The target is an aspartyl protease family protein from Xanthomonas sp. XNM01: MRLVHSIVLGVSLLIAAAPTQAMASPGTGAHPFELSSTGHIVVPAEINRRAVYLVVDTGAAASVIDAAAAESLGMTPAAGADAVATGAGGAGLRLQTSHGNQFRFAGTETSDFTFRIMDLGHVVRALAADGRPIIGVVGVDWLERHGATISYSERTISTTR

The starting binder is a nanobody: QVKLEESGGGSVQTGGSLRLTCAASGRVSGIIITGWFRQAPGKEREFVSGIADFGGGTGYADSVKGRFTISRDNAKNTVDLQMNSLKPEDTAIYYCAALVLYEDGERQDDKLYWGQGTQVTVSS

Backbone model:
């Protein structure tokens, strides 16, 4: 009853693992993050099936990808969605929009996600803590959509959806 | 639902300085870019400078690079434009604009809000 054959073994008592499963699920909704040397939340993610590193920023209204990374991530800017902060002649902050992205982060997959695309330049690279290229920011648009909870004490992010 | 109010305009001699402030109120958490535009008499409105709500990303028109500095104070919900070495060509009405993430509806269509403008006059 105890061993491999062993349902028997396990029935034991109980499927001891099962009760443990019922109690524990750090992996089902809680995902670890790292703090950079500047105190930013750094997370791994996938965009359009490509692995990336992002900063989670509750002060950012939108999720944004550095323009230099967007093409390699398969992002196609939407026609006519160019930049509000540009004037005559196109000078200024260029903000583009990419729809229809597949985004996986914190155990949650989001289909048809909209990223903004912006030249983040060396500012985003300066946030890279350990030489990993950070290519963007996860903002409030994603965090609120998925009911995110950020725990600094546990260094985790979890979602309710 | 964002209101923008500009202040700090006025008259100054060539070579002088002014500091413009854009104060945002209302649903400020949705702002993703704040910028300054200007319109001189008989000309189209043109971009001056902008700042992102994250990462400190800034941009400047070529005509103001090195003379103007944009900055943000998140505690006050203000964006400032420090204008140094002013020239008569800088004479214009300066407008604050904010791009705000559209919360409702189906598509994430951002909305642009404008202040009423503040006059800057640079005399010879």
């Amino acid at each position: 009853m105890r061993l491999v054959h062993s349902i028997v073994l396990g029935v034991s008592l109980l499927i001891a693992a099962a009760p443990t499963q019922a109690m524990a699920s750090p992996g089902t909704g809680a995902h670890p993050f790292e703090l950079s040397s500047t105190g930013h939340i750094v997370v791994p993610a996938e965009i359009n099936r490509r692995a990336v590193y992002l900063v989670v920023d509750t002060g950012a209204a939108a999720s944004v990808i550095d323009a230099a990374a967007a093409e390699s991530l398969g992002m196609t800017p939407a026609a006519g969605a160019d930049a509000v902060a540009t004037g005559a002649g196109g000078a200024g902050l260029r903000l583009q929009t990419s729809h229809g992205n597949q985004f996986r982060f914190a155990g949650t997959e989001t289909s048809d996600f909209t990223f903004r695309i912006m030249d983040l330049g060396h500012v985003v690279r300066a946030l890279a803590a350990d030489g990993r290229p950070i290519i963007g920011v996860v903002g409030v648009d994603w965090l609120e959509r998925h009911g995110a909870t950020i725990s600094y004490s546990e260094r985790t992010i979890s979602t309710t959806r | 639902q964002v209101k923008l109010e500009e202040s700090g305009g006025g008259s100054v001699q060539t070579g002088g300085s002014l500091r413009l402030t854009c104060a945002a109120s209302g649903r400020v958490s949705g702002i993703i870019i704040t910028g300054w535009f200007r319109q001189a008499p008989g000309k189209e409105r043109e971009f001056v400078s902008g700042i992102a709500d994250f990462g400190g990303g800034t941009g400047y028109a070529d005509s103001v690079k090195g003379r103007f500095t944009i900055s943000r104070d998140n505690a006050k919900n203000t964006v400032d434009l420090q204008m140094n070495s002013l020239k008569p060509e800088d004479t214009a009405i300066y407008y604050c604009a904010a791009l705000v993430l559209y919360e409702d509806g189906e598509r994430q269509d951002d909305k642009l809000y404008w202040g009423q403008g503040t006059q800057v006059t640079v005399s010879s």

The site is largely nonpolar. Binder F54, in CDR2, rests on a patch of target A60, V64, M118, L120 and V137, while D53 hydrogen bonds to the backbone of target A61. Framework F37 and F47 lie against the target strands carrying A85 and A91. In CDR3, L99 and L112 meet target V84, and D110 forms a salt bridge with target R116.

Both chains are numbered sequentially, without an antibody numbering scheme. All structures and binding effects here are computed, not measured. Each design is built on, and compared with, the best so far, called the baseline.

The first design changes E to G at position 106, and the predicted verdict is neutral for binding. Neither side chain holds a steady target contact from this CDR3 position, so there seems little to lose. The pose shifts and binder L99 leaves target V84, at no evident cost. The baseline stays.

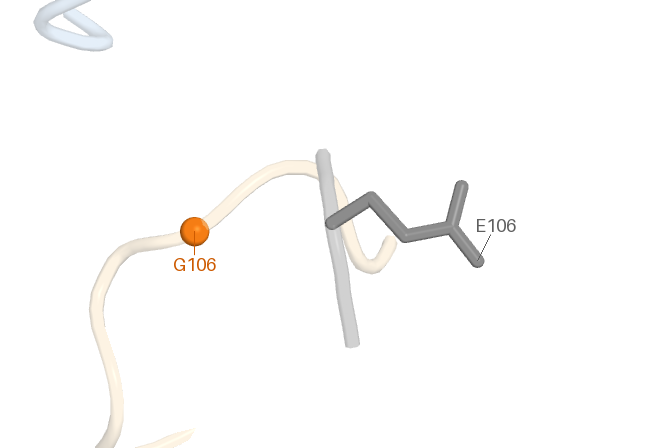
E to G at 106, with the old binder laid onto the new pose and no target residue near enough to draw; close-ups show old side chains gray, new ones orange and target residues blue. Throughout, dashed lines are the polar contacts of just the one model drawn; the text follows the consensus of the predictions, so the two can differ.

The next design changes I to W at position 51, A to R at 52 and Q to D at 108. The predicted outcome against the baseline is a loss. Binder A52 sat against target M118, and Q108 made a backbone hydrogen bond with target R116. Larger CDR2 side chains may crowd the interface, but the new pose is too uncertain to tell. The mutations are dropped.

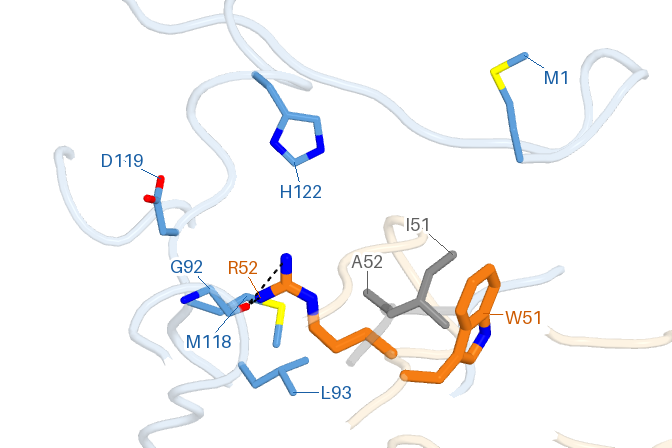
A to R at 52 and I to W at 51, with target L93, M118, D119 and H122.

Carrying F to I at position 54, G to M at 55 and G to I at 57, the binder is predicted to bind far better than the baseline. I54 keeps target V64 and V137, though it covers less than the ring did. The glycines offered almost no contact; now M55 reaches target H40, V55 and V123, and I57 lies on target L120, H122 and V123. The pose shifts, bringing binder L101 onto target A62. Burying more nonpolar surface plausibly explains the gain, though no single mutation can claim it. This becomes the baseline.

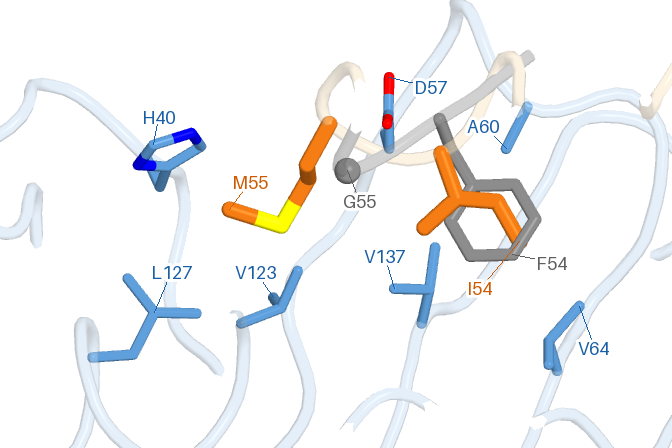
F to I at 54 and G to M at 55, with target H40, V64, V123 and V137.

With I to N at position 31, I to L at 54 and D to E at 110, the binder is expected to attach less firmly. L54 keeps the same partners, and N31 gives up only a faint touch in CDR1. The longer E110, however, loses the salt bridge to target R116, and binder M55 and L99 slip off target H40 and A83. These losses may add up, and the baseline stays.

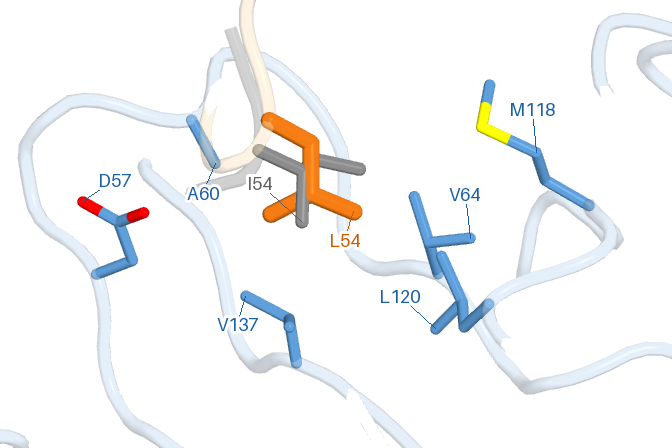
I to L at 54, with target A60, V64, M118 and V137.

Another design changes S to T at position 29, A to L at 52 and D to S at 53. The predicted verdict is strongly destabilizing for binding. Binder D53 lay against target A60 and bonded to the A61 backbone, while S29 and A52 only grazed the target. No reliable pose emerges to explain the result, although this is again a design that enlarges position 52. It is discarded.

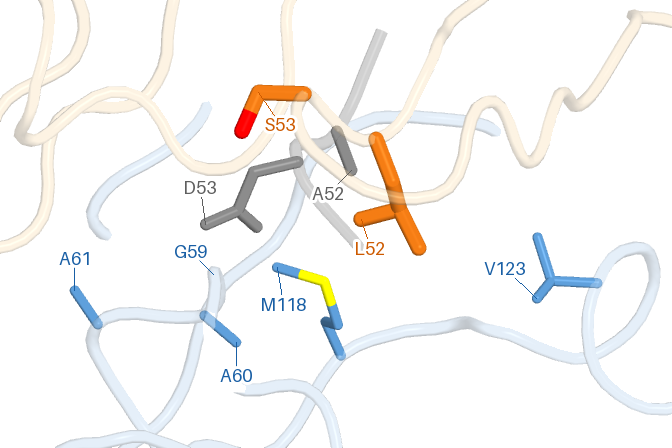
D to S at 53 and A to L at 52, with target A60, A61 and M118.

For I to L at position 57, E to L at 103 and Q to S at 108, the computed outcome is a loss. Removing binder E103 from beside the like-charged target E144 might be expected to help, and Q108 had no steady partner in this baseline. But L57 keeps target L120 and V123 while losing H122, so the branching of isoleucine may suit this surface better. The baseline stays.

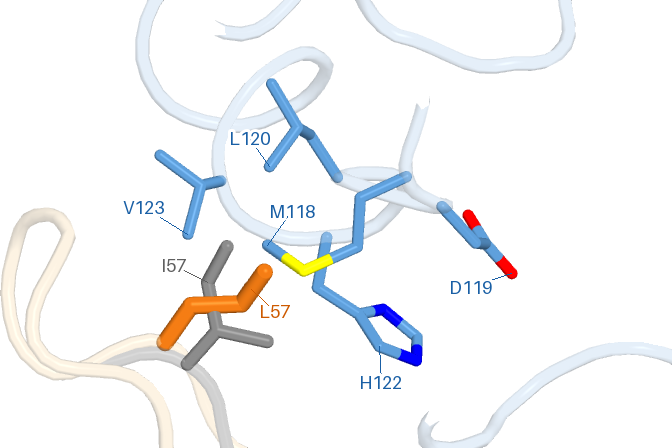
I to L at 57, with target L120, H122 and V123.

Carrying I to Y at position 33, I to V at 57 and E to L at 106, the binder is predicted to bind far worse. V57, one carbon shorter, only brushes the surface that I57 covered. In CDR1, Y33 keeps target L93 but trades M118 for V84, and L106 finds no partner. Lost reach at 57 is a plausible contributor, and the design is dropped.

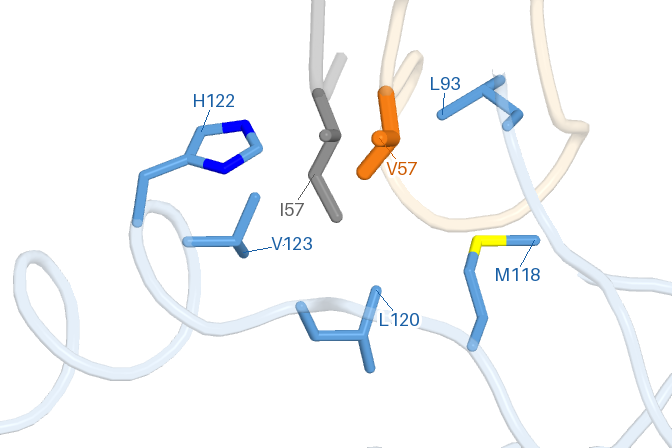
I to V at 57, with target L120, H122 and V123.

With I to A at position 32, T to S at 34 and I to G at 54, the binder is modelled as attaching less firmly. All three mutations remove carbon. A32 no longer meets target L95, G54 leaves target V64 and V137 uncovered, and in the shifted pose binder L101 loses target A61 and A62. Reduced nonpolar burial is the likely cost, and the baseline stays.

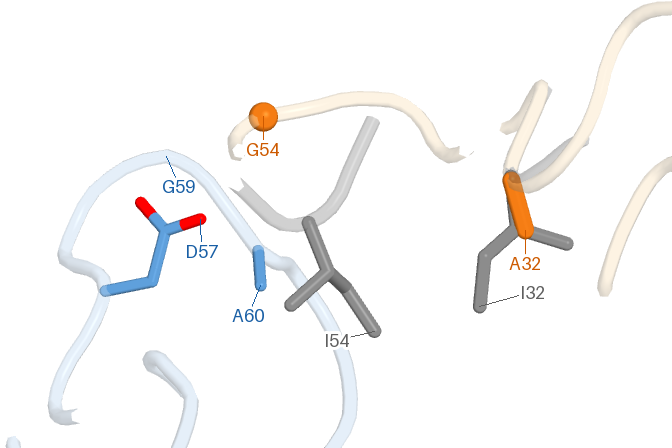
I to G at 54 and I to A at 32, with the old binder laid onto the new pose, beside target D57, G59 and A60.

The next design changes S to R at position 29, G to S at 50 and E to G at 106. The predicted verdict is stabilizing for binding. Where S29 only grazed target A61, the long, positive R29 reaches from CDR1 to form a salt bridge with target E144. S50, like the glycine, hardly meets target L93, and G106 was neutral alone on the starting binder. The new charge pair is the likeliest explanation, though it is not tested separately. All three mutations enter the baseline.

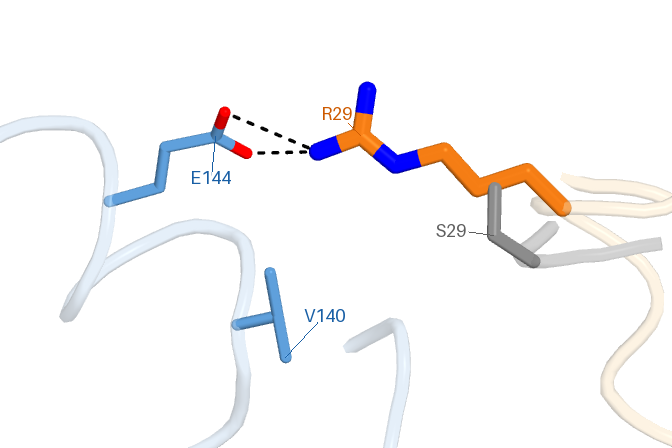
S to R at 29, with target V140 and E144.

For L to T at position 112, the predicted outcome is a gain. In this baseline, the CDR3 leucine rested on target A85. Threonine both packs against target V84 and hydrogen bonds to its backbone, which suggests that a small side chain with a methyl and a hydroxyl suits this strand. Binder L99 also gains target R94, while binder R107 loses a salt bridge to target D112. The gain belongs to this one mutation, which joins the baseline.

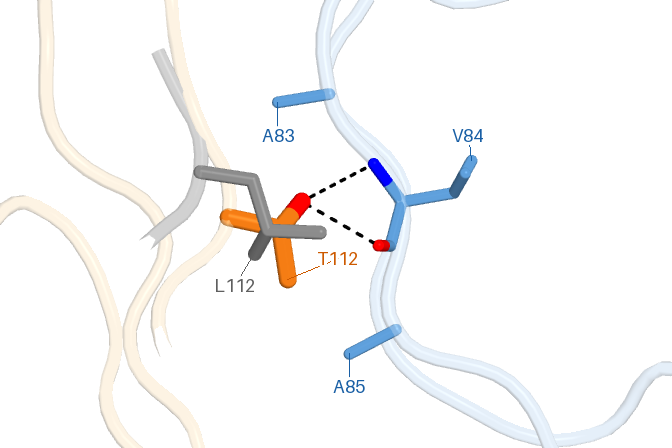
L to T at 112, with target A83, V84 and A85.

Carrying I to Y at position 54, L to E at 99 and K to L at 111, the binder is expected to bind far worse. Binder L99 nestled among target A83, V84, L93, R94 and L95; charged E99 gives up nearly all of this, probably because a carboxylate is costly to bury. Y54 trades target V137 for M118 and L120, and L111 has no steady partner. Binder R45 also loses its hydrogen bond to the target T86 backbone. The baseline stays.

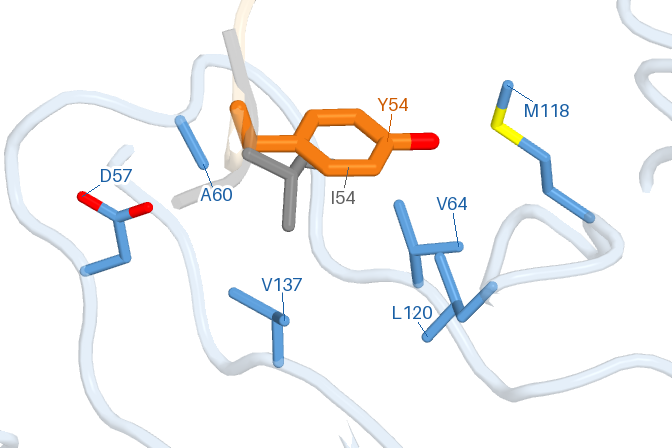
I to Y at 54, with target V64, M118, L120 and V137.

With I to V at position 33, I to Q at 54 and L to D at 99, the binder is predicted to attach less firmly. Q54 keeps its packing and adds a hydrogen bond to the target A62 backbone. But the pose shifts: V33 and D99 leave target L93 for A88, where D99 bonds to the backbone. The new polar contacts apparently cannot repay the loss of the leucine's broad packing. The design is dropped.

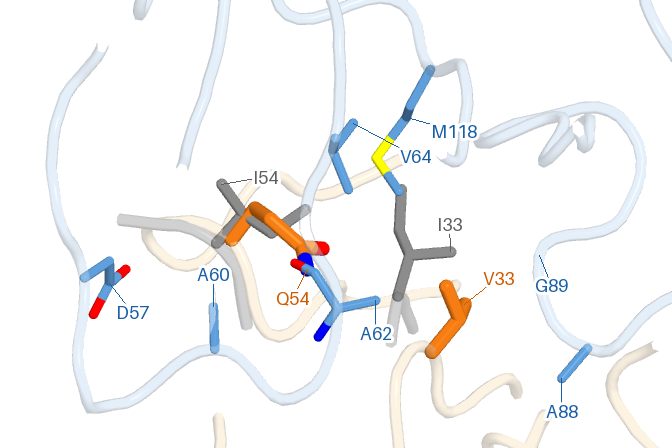
I to Q at 54 and I to V at 33, with target A62, V64 and A88.

Another design changes only D to S at position 53, and the computed verdict is strongly destabilizing for binding. Serine keeps the hydrogen bond to target A61 but no longer packs on A60. The pose shifts, binder I32 leaves target L95, and framework R45 loses its bonds to the backbone of target T86 and A88. The cost may lie in this wider rearrangement. The baseline keeps D53.

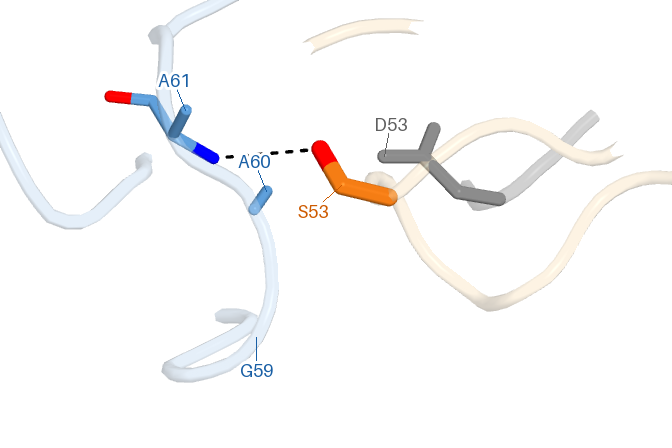
D to S at 53, with target G59, A60 and A61.

For I to L at position 57, Q to A at 108 and D to E at 110, the predicted outcome is a loss. L57 trades target V123 for L93, and A108 trades target T97 for T114. This time E110 keeps the salt bridge to target R116 but loses L95. With the pose shifted, binder F37 also leaves target A85 and G92. Keeping the charge and general chemistry seems insufficient when the shapes change, and the baseline stays.

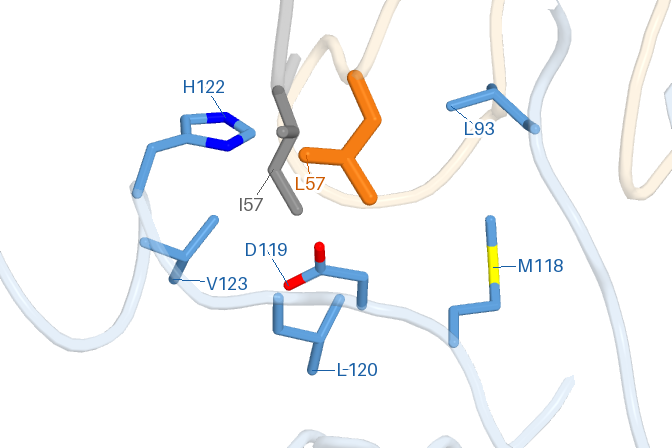
I to L at 57, with target L93, H122 and V123.

Carrying I to M at position 33, D to F at 53 and Y to D at 102, the binder is predicted to bind much like the baseline. F53 loses the hydrogen bond to target A61, while M33 adds target M118, binder R107 regains target H99 and D112, and position 102 stays peripheral. Gains may offset losses, but the contacts do not settle why phenylalanine is tolerated here when serine was not. The baseline stays.

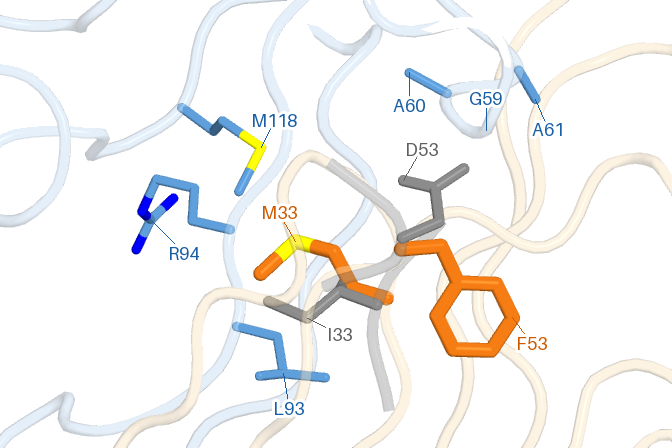
D to F at 53 and I to M at 33, with target A60, A61, L93 and M118.

The best design overall is the baseline completed by L to T at position 112. It carries R29, S50, I54, M55, I57, G106 and T112, has a confidently modelled interface, and is predicted to bind far better than the start: QVKLEESGGGSVQTGGSLRLTCAASGRVRGIIITGWFRQAPGKEREFVSSIADIMGITGYADSVKGRFTISRDNAKNTVDLQMNSLKPEDTAIYYCAALVLYEDGGRQDDKTYWGQGTQVTVSS

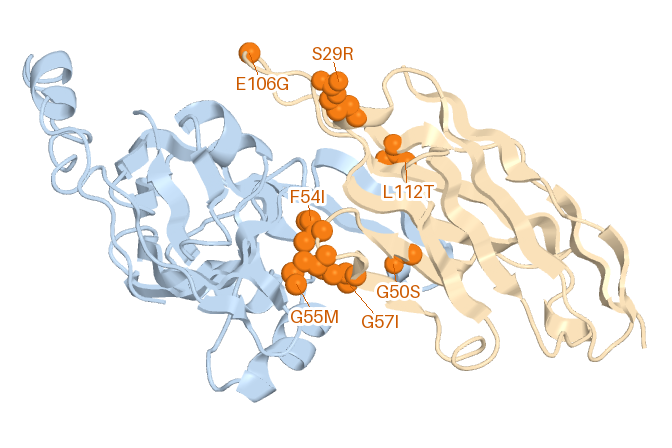
The final complex, with the target pale blue, the binder pale orange and side chains that differ from the start as orange spheres.

The predictions favor a binder that spreads nonpolar side chains across this target. In CDR2, that means I54 on target V64 and V137, M55 reaching target H40 and V55, and I57 against the helix at target H122 and V123. Binder I32, I33, F37 and L99 cover the strands around target A85, L93 and L95.

The favored polar contacts are T112 and R45 to the target's strand backbone, D53 to the target A61 backbone, and D110 to target R116. R29 may help through target E144, though that bridge is not among the final model's main contacts.

The clearest thing to avoid is serine at 53, although aspartate there is not indispensable. On the weaker evidence of combined mutations, the predictions also disfavor acids at 99, bulk at 52, glycine at 54, leucine or valine at 57, and glutamate at 110.